Client: The nanobody covers a surface made of neighbouring strands and loops, rich in arginine, with a few acidic residues and some small hydrophobic ones. It belongs to the DUF5666 domain-containing protein from Pigmentiphaga litoralis. These are the starting sequences.
Target: MTALSLAVLCSLAVAHGDWPAQHGGIMNEGGETSFELIQKGKATTVCLSDHGKPIATRGATGTLQVTRAGKETRHDIKAVANGNCLAASGAVMALRAGDTALARVEQADGSVVIGRFAVR
Starting nanobody: QVQLVETGGGLVQAGGSLRLSCAASGNVFRITRMGWYRQAPGKQRELVAAINSGGYTSYADSVQGRFTISRDNAKNAVYLQMNSLTPEDTAVYFCNAKVLRSEDSPNLKDYWGQGTQVTVSS

Predicted structure:
Amino acid sequence: MTALSLAVLCSLAVAHGDWPAQHGGIMNEGGETSFELIQKGKATTVCLSDHGKPIATRGATGTLQVTRAGKETRHDIKAVANGNCLAASGAVMALRAGDTALARVEQADGSVVIGRFAVR
Amino acid sequence: QVQLVETGGGLVQAGGSLRLSCAASGNVFRITRMGWYRQAPGKQRELVAAINSGGYTSYADSVQGRFTISRDNAKNAVYLQMNSLTPEDTAVYFCNAKVLRSEDSPNLKDYWGQGTQVTVSS
Repeated sequence: MTALSLAVLCSLAVAHGDWPAQHGGIMNEGGETSFELIQKGKATTVCLSDHGKPIATRGATGTLQVTRAGKETRHDIKAVANGNCLAASGAVMALRAGDTALARVEQADGSVVIGRFAVR
Repeated sequence: QVQLVETGGGLVQAGGSLRLSCAASGNVFRITRMGWYRQAPGKQRELVAAINSGGYTSYADSVQGRFTISRDNAKNAVYLQMNSLTPEDTAVYFCNAKVLRSEDSPNLKDYWGQGTQVTVSS
């Protein structure tokens, strides 16, 4: 079956979780919700979007778990003002190739979204 | 399995106060959102107040400023302080908890208490 199957269309439908980083961060792999993990200075932030559109995080809370060489550290994250991001309350180590991270966000309505990151 | 036990309902005169309590017990991985709903005879069940594990609250417009929801995460308990009650607040009040099934899954299951009657006399 050739790509003509406009399956082509299916290739266009790979918008799920495949959106490019908008702030130079690390994008999550898979999933319907896009997470961008951004480290700037001492701050670590996770921003949420759906098909390129920001997801409001007012009232959201969550955790960011970082793993290096099998050792896990866990950080609380909380919504940043009126936007689509959550910020870690303390310092998070600068991620490098081989590290992984997992963001678990509980939205204001109690729903949960999970983003997994593999640093290259 | 999770069980929710409500206490604190009863009969009170208009202008009075009541405090509802609800505690969750059983095998719980994580409770995300807890809340109170109410249902008056002939009406649909409606949200009264809810609070997530981080403490973010929401209220129905009809109770804003009169009711306060709070939560004790260590006890898996939620409380509803109801002040300035009116006959329109008469209903069965139900505790709700959304429970996360496992660490790696976003799937939630709703649990409900059996309800506690609140009656406000004029």
What holds the two together at the outset?

Consultant: The structures and binding effects we discuss are all computed; none has been measured in a laboratory. Residues are counted straight along each chain, not by an antibody numbering scheme. In the starting model, the binder's first loop (Thr32, Arg33) and second loop (Asn52, Ser53, Tyr56) meet the target around Gly59, Glu106, Ala108, Asp109 and Gly110. In its third loop, Glu103 and Asp104 form salt bridges with the target's arginines 74, 104 and 116, while Leu100 and Pro106 pack against Val112.

Client: Take a mutant with threonine 32 to isoleucine in the first loop and tyrosine 56 to lysine in the second. How does it compare?

Consultant: Predicted affinity falls sharply, and the starting nanobody remains the working design. Thr32 touches the target's Glu106 and hydrogen-bonds to the backbone of Gly110; Tyr56 packs on Gly59 and Ala108. The mutant has no dependable modelled pose, so its new contacts can't be read. Isoleucine cannot make the side-chain hydrogen bond and lysine has no ring, which may both matter, but the pair isn't separated.

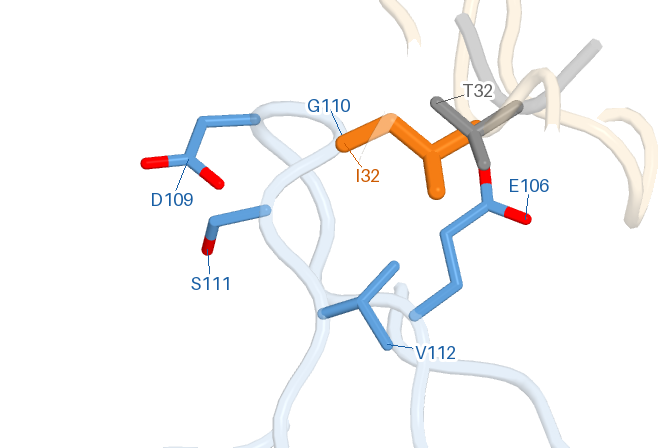
Threonine 32 to isoleucine, laid onto the earlier design's pose: old side chain gray, new one orange, and the target's Glu106, Asp109, Gly110, Ser111 and Val112 blue. Each close-up shows one of several predicted models, with close polar atoms joined by dashes; only those that persist from model to model count as bonds in the text.

Client: And serine 53 to arginine with tyrosine 56 to proline, both in the second loop?

Consultant: This mutant scores far below the working design, which stays as it is. Ser53 bonds to the target's Glu106 through both backbone and side chain, and Tyr56 packs as before. Again the model settles on no reliable placement. Arginine's charge might seem suited to Glu106, yet it is much bulkier than serine, and proline lacks the tyrosine's ring. Either change could be responsible.

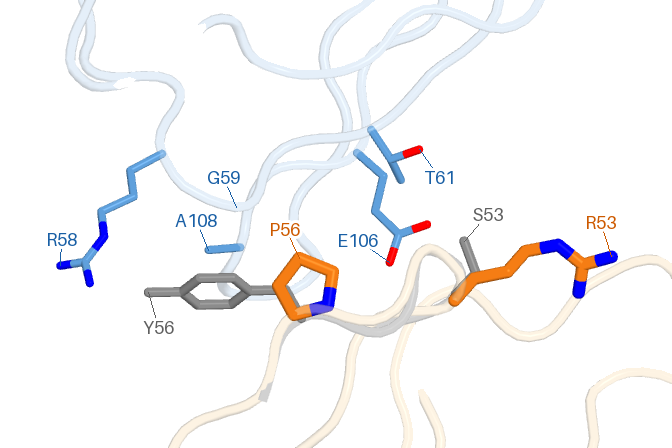
Serine 53 to arginine and tyrosine 56 to proline, laid onto the earlier design's pose, with the target's Arg58, Gly59, Thr61, Glu106 and Ala108.

Client: Suppose serine 53 becomes threonine, tyrosine 56 becomes arginine, and leucine 100, in the third loop, becomes glutamate.

Consultant: Predicted binding is greatly reduced, so nothing is carried forward. Leu100 packs on the target's Val112, and a charged glutamate is a poor match for that hydrophobic neighbour. Arginine at 56 also adds charge beside the target's own Arg58. These are plausible reasons, but with three substitutions and no trustworthy pose, the blame can't be divided.

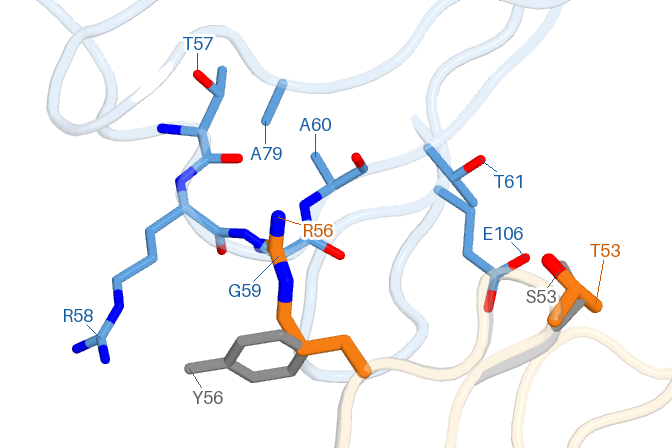
Serine 53 to threonine and tyrosine 56 to arginine, laid onto the earlier design's pose, with the target's Thr57, Arg58, Gly59, Ala60, Thr61, Ala79 and Glu106.

Client: Next, valine 28 to isoleucine near the first loop, threonine 57 to lysine by the second, and leucine 108 to valine at the end of the third.

Consultant: Predicted affinity rises, and this mutant becomes the working design. Positions 28 and 57 have no steady target contact before or after. Leu108 only grazes the target, whereas Val108 packs on Val112, a match of two small hydrophobic side chains. Elsewhere, Arg30 gains a salt bridge with Glu106, while Asn52, Ser53 and Leu100 each lose a contact. The gain belongs to the set.

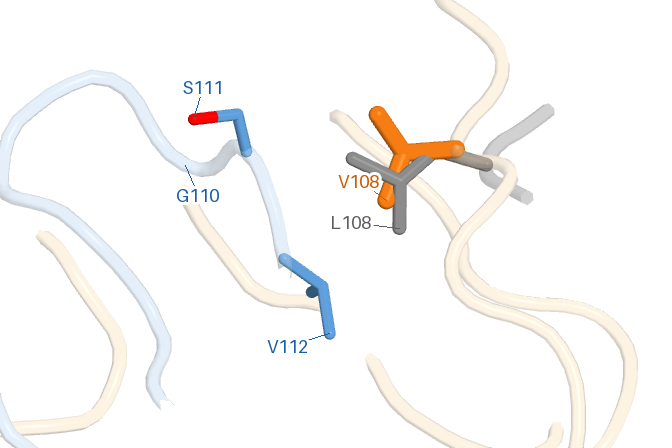
Leucine 108 to valine, with the target's Gly110, Ser111 and Val112.

Client: On that design, what about arginine 30 to glycine in the first loop, with glycine 54 to aspartate and tyrosine 56 to serine in the second?

Consultant: It scores far below the working design, which is kept. Arg30 pairs with the target's Glu106, Gly54 lies near Thr61 with little contact, and Tyr56 packs on Gly59 and Ala108 while hydrogen-bonding to Arg58. No reliable pose emerges for the mutant. Serine is polar but too small to replace the tyrosine's packing, which may contribute; the three changes remain entangled.

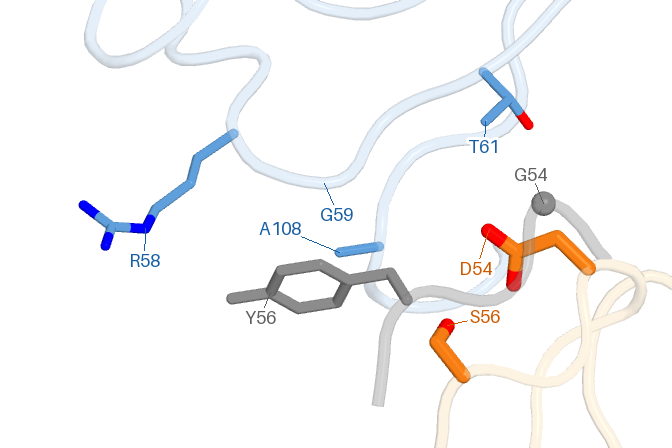
Glycine 54 to aspartate and tyrosine 56 to serine, with the target's Arg58, Gly59, Thr61 and Ala108.

Client: Now two neighbours in the third loop: arginine 101 to tyrosine and serine 102 to arginine.

Consultant: Predicted binding is improved, and both substitutions are carried forward. Neither residue has a steady target contact, old or new. The one recorded gain is nearby, where the backbone of Asp104 now hydrogen-bonds to the target's Arg116. That may help, but the contacts don't really explain the improvement.

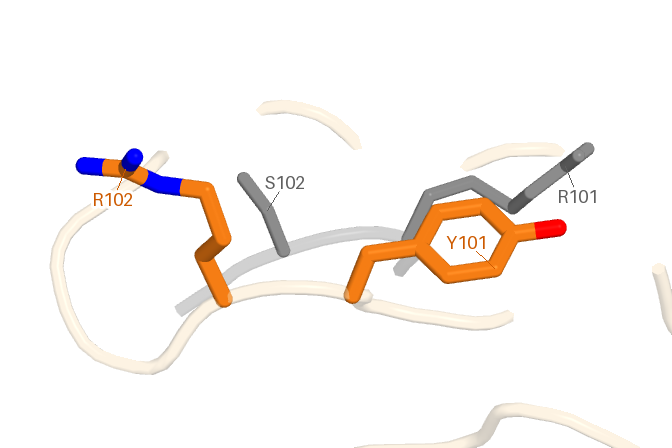
Arginine 101 to tyrosine and serine 102 to arginine, with no target residue close enough to be drawn.

Client: Further along that loop, aspartate 104 to isoleucine with serine 105 to valine?

Consultant: Predicted affinity falls, so the working design stands. Asp104's backbone bond to Arg116 disappears, and Ile104 makes only slight contact with Ile114 and Arg116. Position 105 sits at the margin with either residue. Isoleucine offers the target's arginines neither charge nor an aromatic ring, a likely weakness, though Val105 came along too.

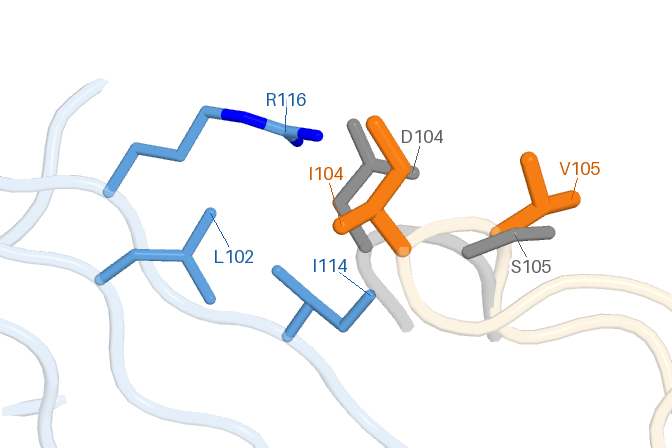
Aspartate 104 to isoleucine and serine 105 to valine, with the target's Leu102, Ile114 and Arg116.

Client: What if arginine 30 becomes asparagine and aspartate 104 becomes tryptophan?

Consultant: This mutant scores above the working design and replaces it. Asn30 trades the salt bridge with Glu106 for a hydrogen bond, and leaves behind arginine's like charge near the target's Arg104. Trp104 gives up the backbone bond to Arg116 but packs across Gln65, Leu102, Ala103 and Arg104. Its large aromatic surface probably suits that mixed patch. Glu103 also regains a salt bridge with Arg104.

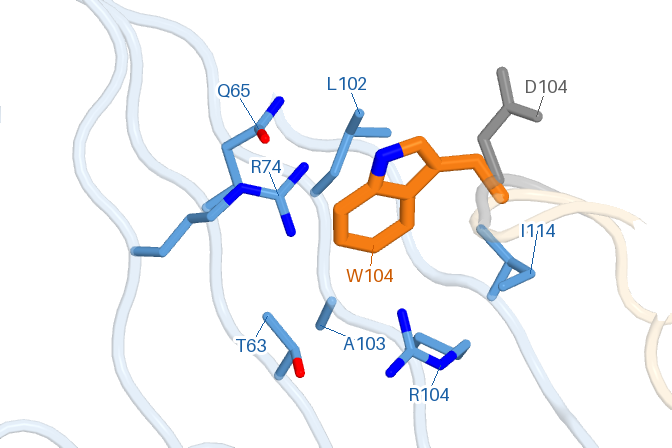
Aspartate 104 to tryptophan, with the target's Thr63, Gln65, Arg74, Leu102, Ala103, Arg104 and Ile114.

Client: Consider lysine 98 to glycine, at the start of the third loop, with tryptophan 104 to tyrosine.

Consultant: Predicted binding is greatly reduced, and the working design is unchanged. Lys98 packs on the target's Gly110; glycine has no side chain to do so. Tyr104 still reaches Leu102 and Arg104 but loses Gln65 and Ala103, as one might expect of a smaller ring. Phe29's packing on Arg104 and Glu103's salt bridge with it vanish as well. The two substitutions can't be ranked.

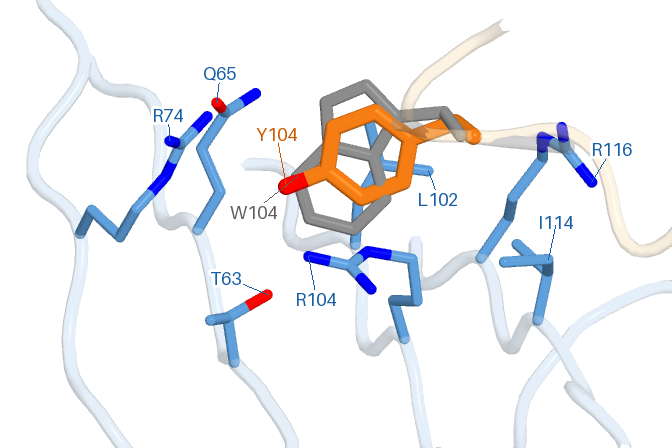
Tryptophan 104 to tyrosine, with the target's Thr63, Gln65, Arg74, Leu102, Arg104, Ile114 and Arg116.

Client: Then asparagine 30 to serine, tryptophan 104 to aspartate and serine 105 to threonine?

Consultant: Predicted affinity falls, and none of the three is kept. Ser30 preserves the hydrogen bond to Glu106, and position 105 stays marginal. The visible change is at 104, where aspartate recovers the backbone bond to Arg116 but forfeits the tryptophan's broad packing. That lost surface is the likeliest cause, not a proven one.

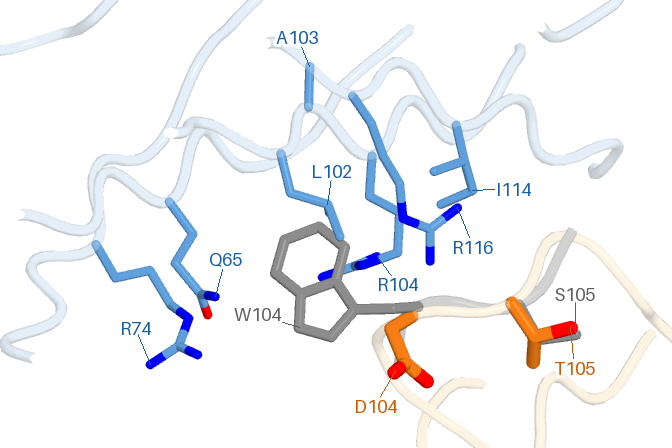
Tryptophan 104 to aspartate and serine 105 to threonine, with the target's Gln65, Arg74, Leu102, Ala103, Arg104, Ile114 and Arg116.

Client: How does threonine 32 to isoleucine fare alongside glutamate 103 to proline?

Consultant: It scores below the working design, which carries on. Ile32 still packs on Glu106, Gly110 and Val112 but loses the hydrogen bond to Gly110's backbone. Pro103 keeps its own backbone bond to Arg104 but, being uncharged, loses the salt bridges with Arg74 and Arg104. Both losses fit the result, and neither is isolated.

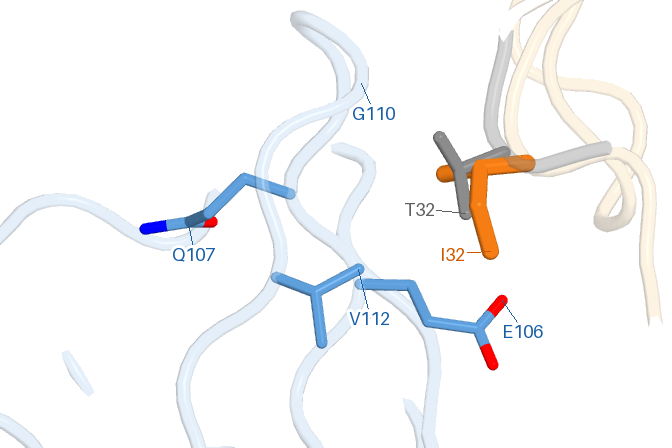
Threonine 32 to isoleucine, with the target's Glu106, Gln107, Gly110 and Val112.

Client: In the first loop, asparagine 30 to serine with arginine 33 to tyrosine?

Consultant: Predicted binding is essentially unchanged, so the working design is retained. Ser30 keeps the hydrogen bond to Glu106, and Tyr33 packs on Asp109 and Gly110 just as Arg33 does. Arginine's charge therefore seems dispensable at 33, provided the replacement can still cover those residues.

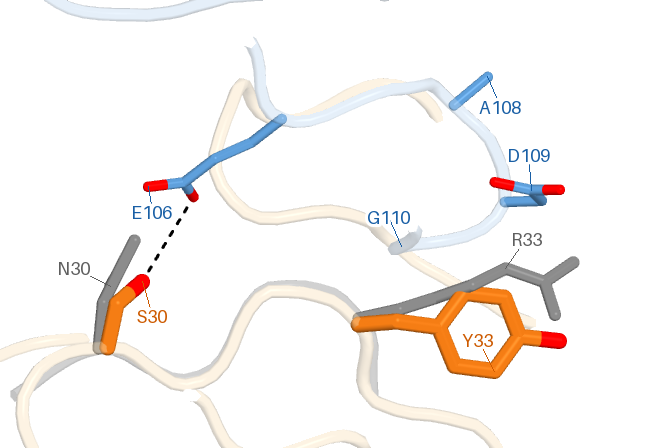
Asparagine 30 to serine and arginine 33 to tyrosine, with the target's Glu106, Ala108, Asp109 and Gly110.

Client: Try glutamine at 33 instead, with serine 105 to glycine and proline 106 to glutamate.

Consultant: Predicted affinity falls, and the mutant is set aside. Gln33 bonds to Ala108's backbone but no longer packs on Asp109 and Gly110. Glu106 of the binder actually gains contacts, with Val112, Val113 and Ile114, yet it places a charge among hydrophobic residues. That may offset the gain, but the combination hides each share.

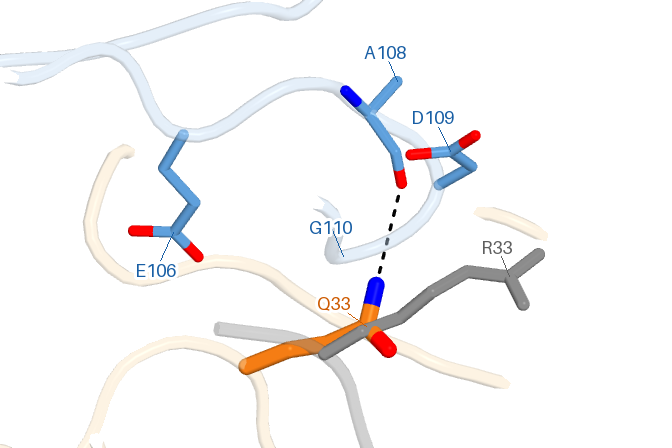
Arginine 33 to glutamine, with the target's Glu106, Ala108, Asp109 and Gly110.

Client: Back in the second loop, serine 53 to proline and tyrosine 56 to glutamine?

Consultant: The mutant scores far below the working design, which remains in place. Ser53 hydrogen-bonds to Glu106, something proline's side chain cannot do. Tyr56 packs on Arg58, Gly59 and Ala108 and bonds to Arg58; glutamine is polar but has no ring. The model again finds no dependable pose, so the cause stays shared.

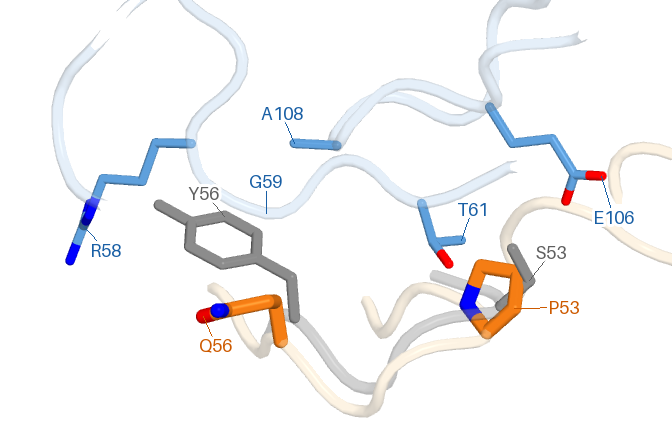
Serine 53 to proline and tyrosine 56 to glutamine, laid onto the earlier design's pose, with the target's Arg58, Gly59, Thr61, Glu106 and Ala108.

Client: And asparagine 30 to aspartate with tyrosine 56 to phenylalanine?

Consultant: Predicted affinity stays about level, so the working design is not replaced. Phe56 loses the hydrogen bond to Arg58 but keeps all the packing, which suggests the ring matters more than the hydroxyl. Asp30 puts a like charge near Glu106, with no net penalty visible in this pair.

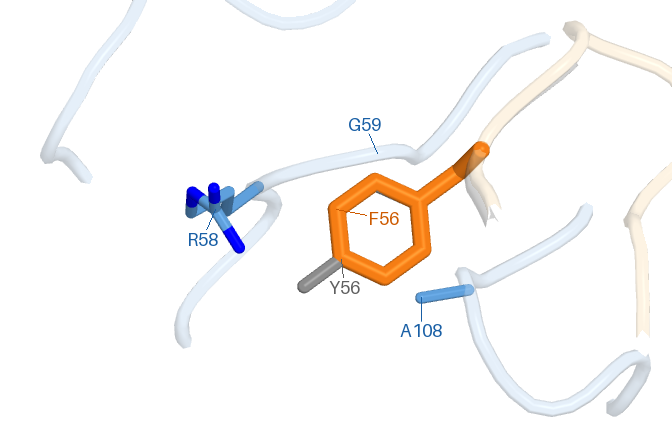
Tyrosine 56 to phenylalanine, with the target's Arg58, Gly59 and Ala108.

Client: Which design comes out best overall?

Consultant: The one that brought in Asn30 and Trp104, on top of the earlier gains at 28, 57, 101, 102 and 108. Its predicted affinity is far above the starting nanobody's.
Best design: QVQLVETGGGLVQAGGSLRLSCAASGNIFNITRMGWYRQAPGKQRELVAAINSGGYKSYADSVQGRFTISRDNAKNAVYLQMNSLTPEDTAVYFCNAKVLYREWSPNVKDYWGQGTQVTVSS

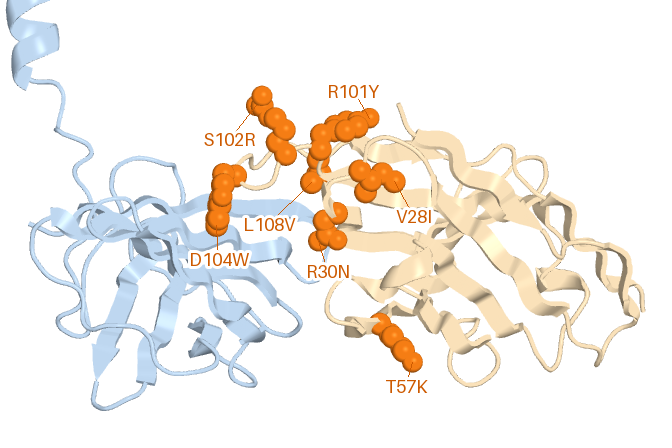
The whole final complex, target pale blue and binder pale orange, with side chains that differ from the start as orange spheres.

Client: So what does this target want from a binder?

Consultant: The predictions favor an aromatic residue at 56, over Arg58, Gly59 and Ala108. Phenylalanine holds level there, while lysine, proline, arginine, serine and glutamine all appear in mutants that fail badly, always with partners. At 104 they favor tryptophan's broad packing; aspartate, isoleucine and tyrosine all sit in weaker mutants.

Keep a small polar serine at 53 and threonine at 32, facing Glu106 and Gly110, and acidic Glu103 for Arg74 and Arg104. Their replacements do poorly, but never alone. Position 33 needs a side chain that covers Asp109 and Gly110, arginine or tyrosine. Position 30 tolerates asparagine, serine or aspartate. Near Val112 and Ile114, compact hydrophobic residues such as Val108 and Pro106 look suitable, and added acids look risky. Lys98 is best left in place, with the same caution about shared blame. The gain from 101 and 102 remains unexplained, so it offers no rule about chemistry.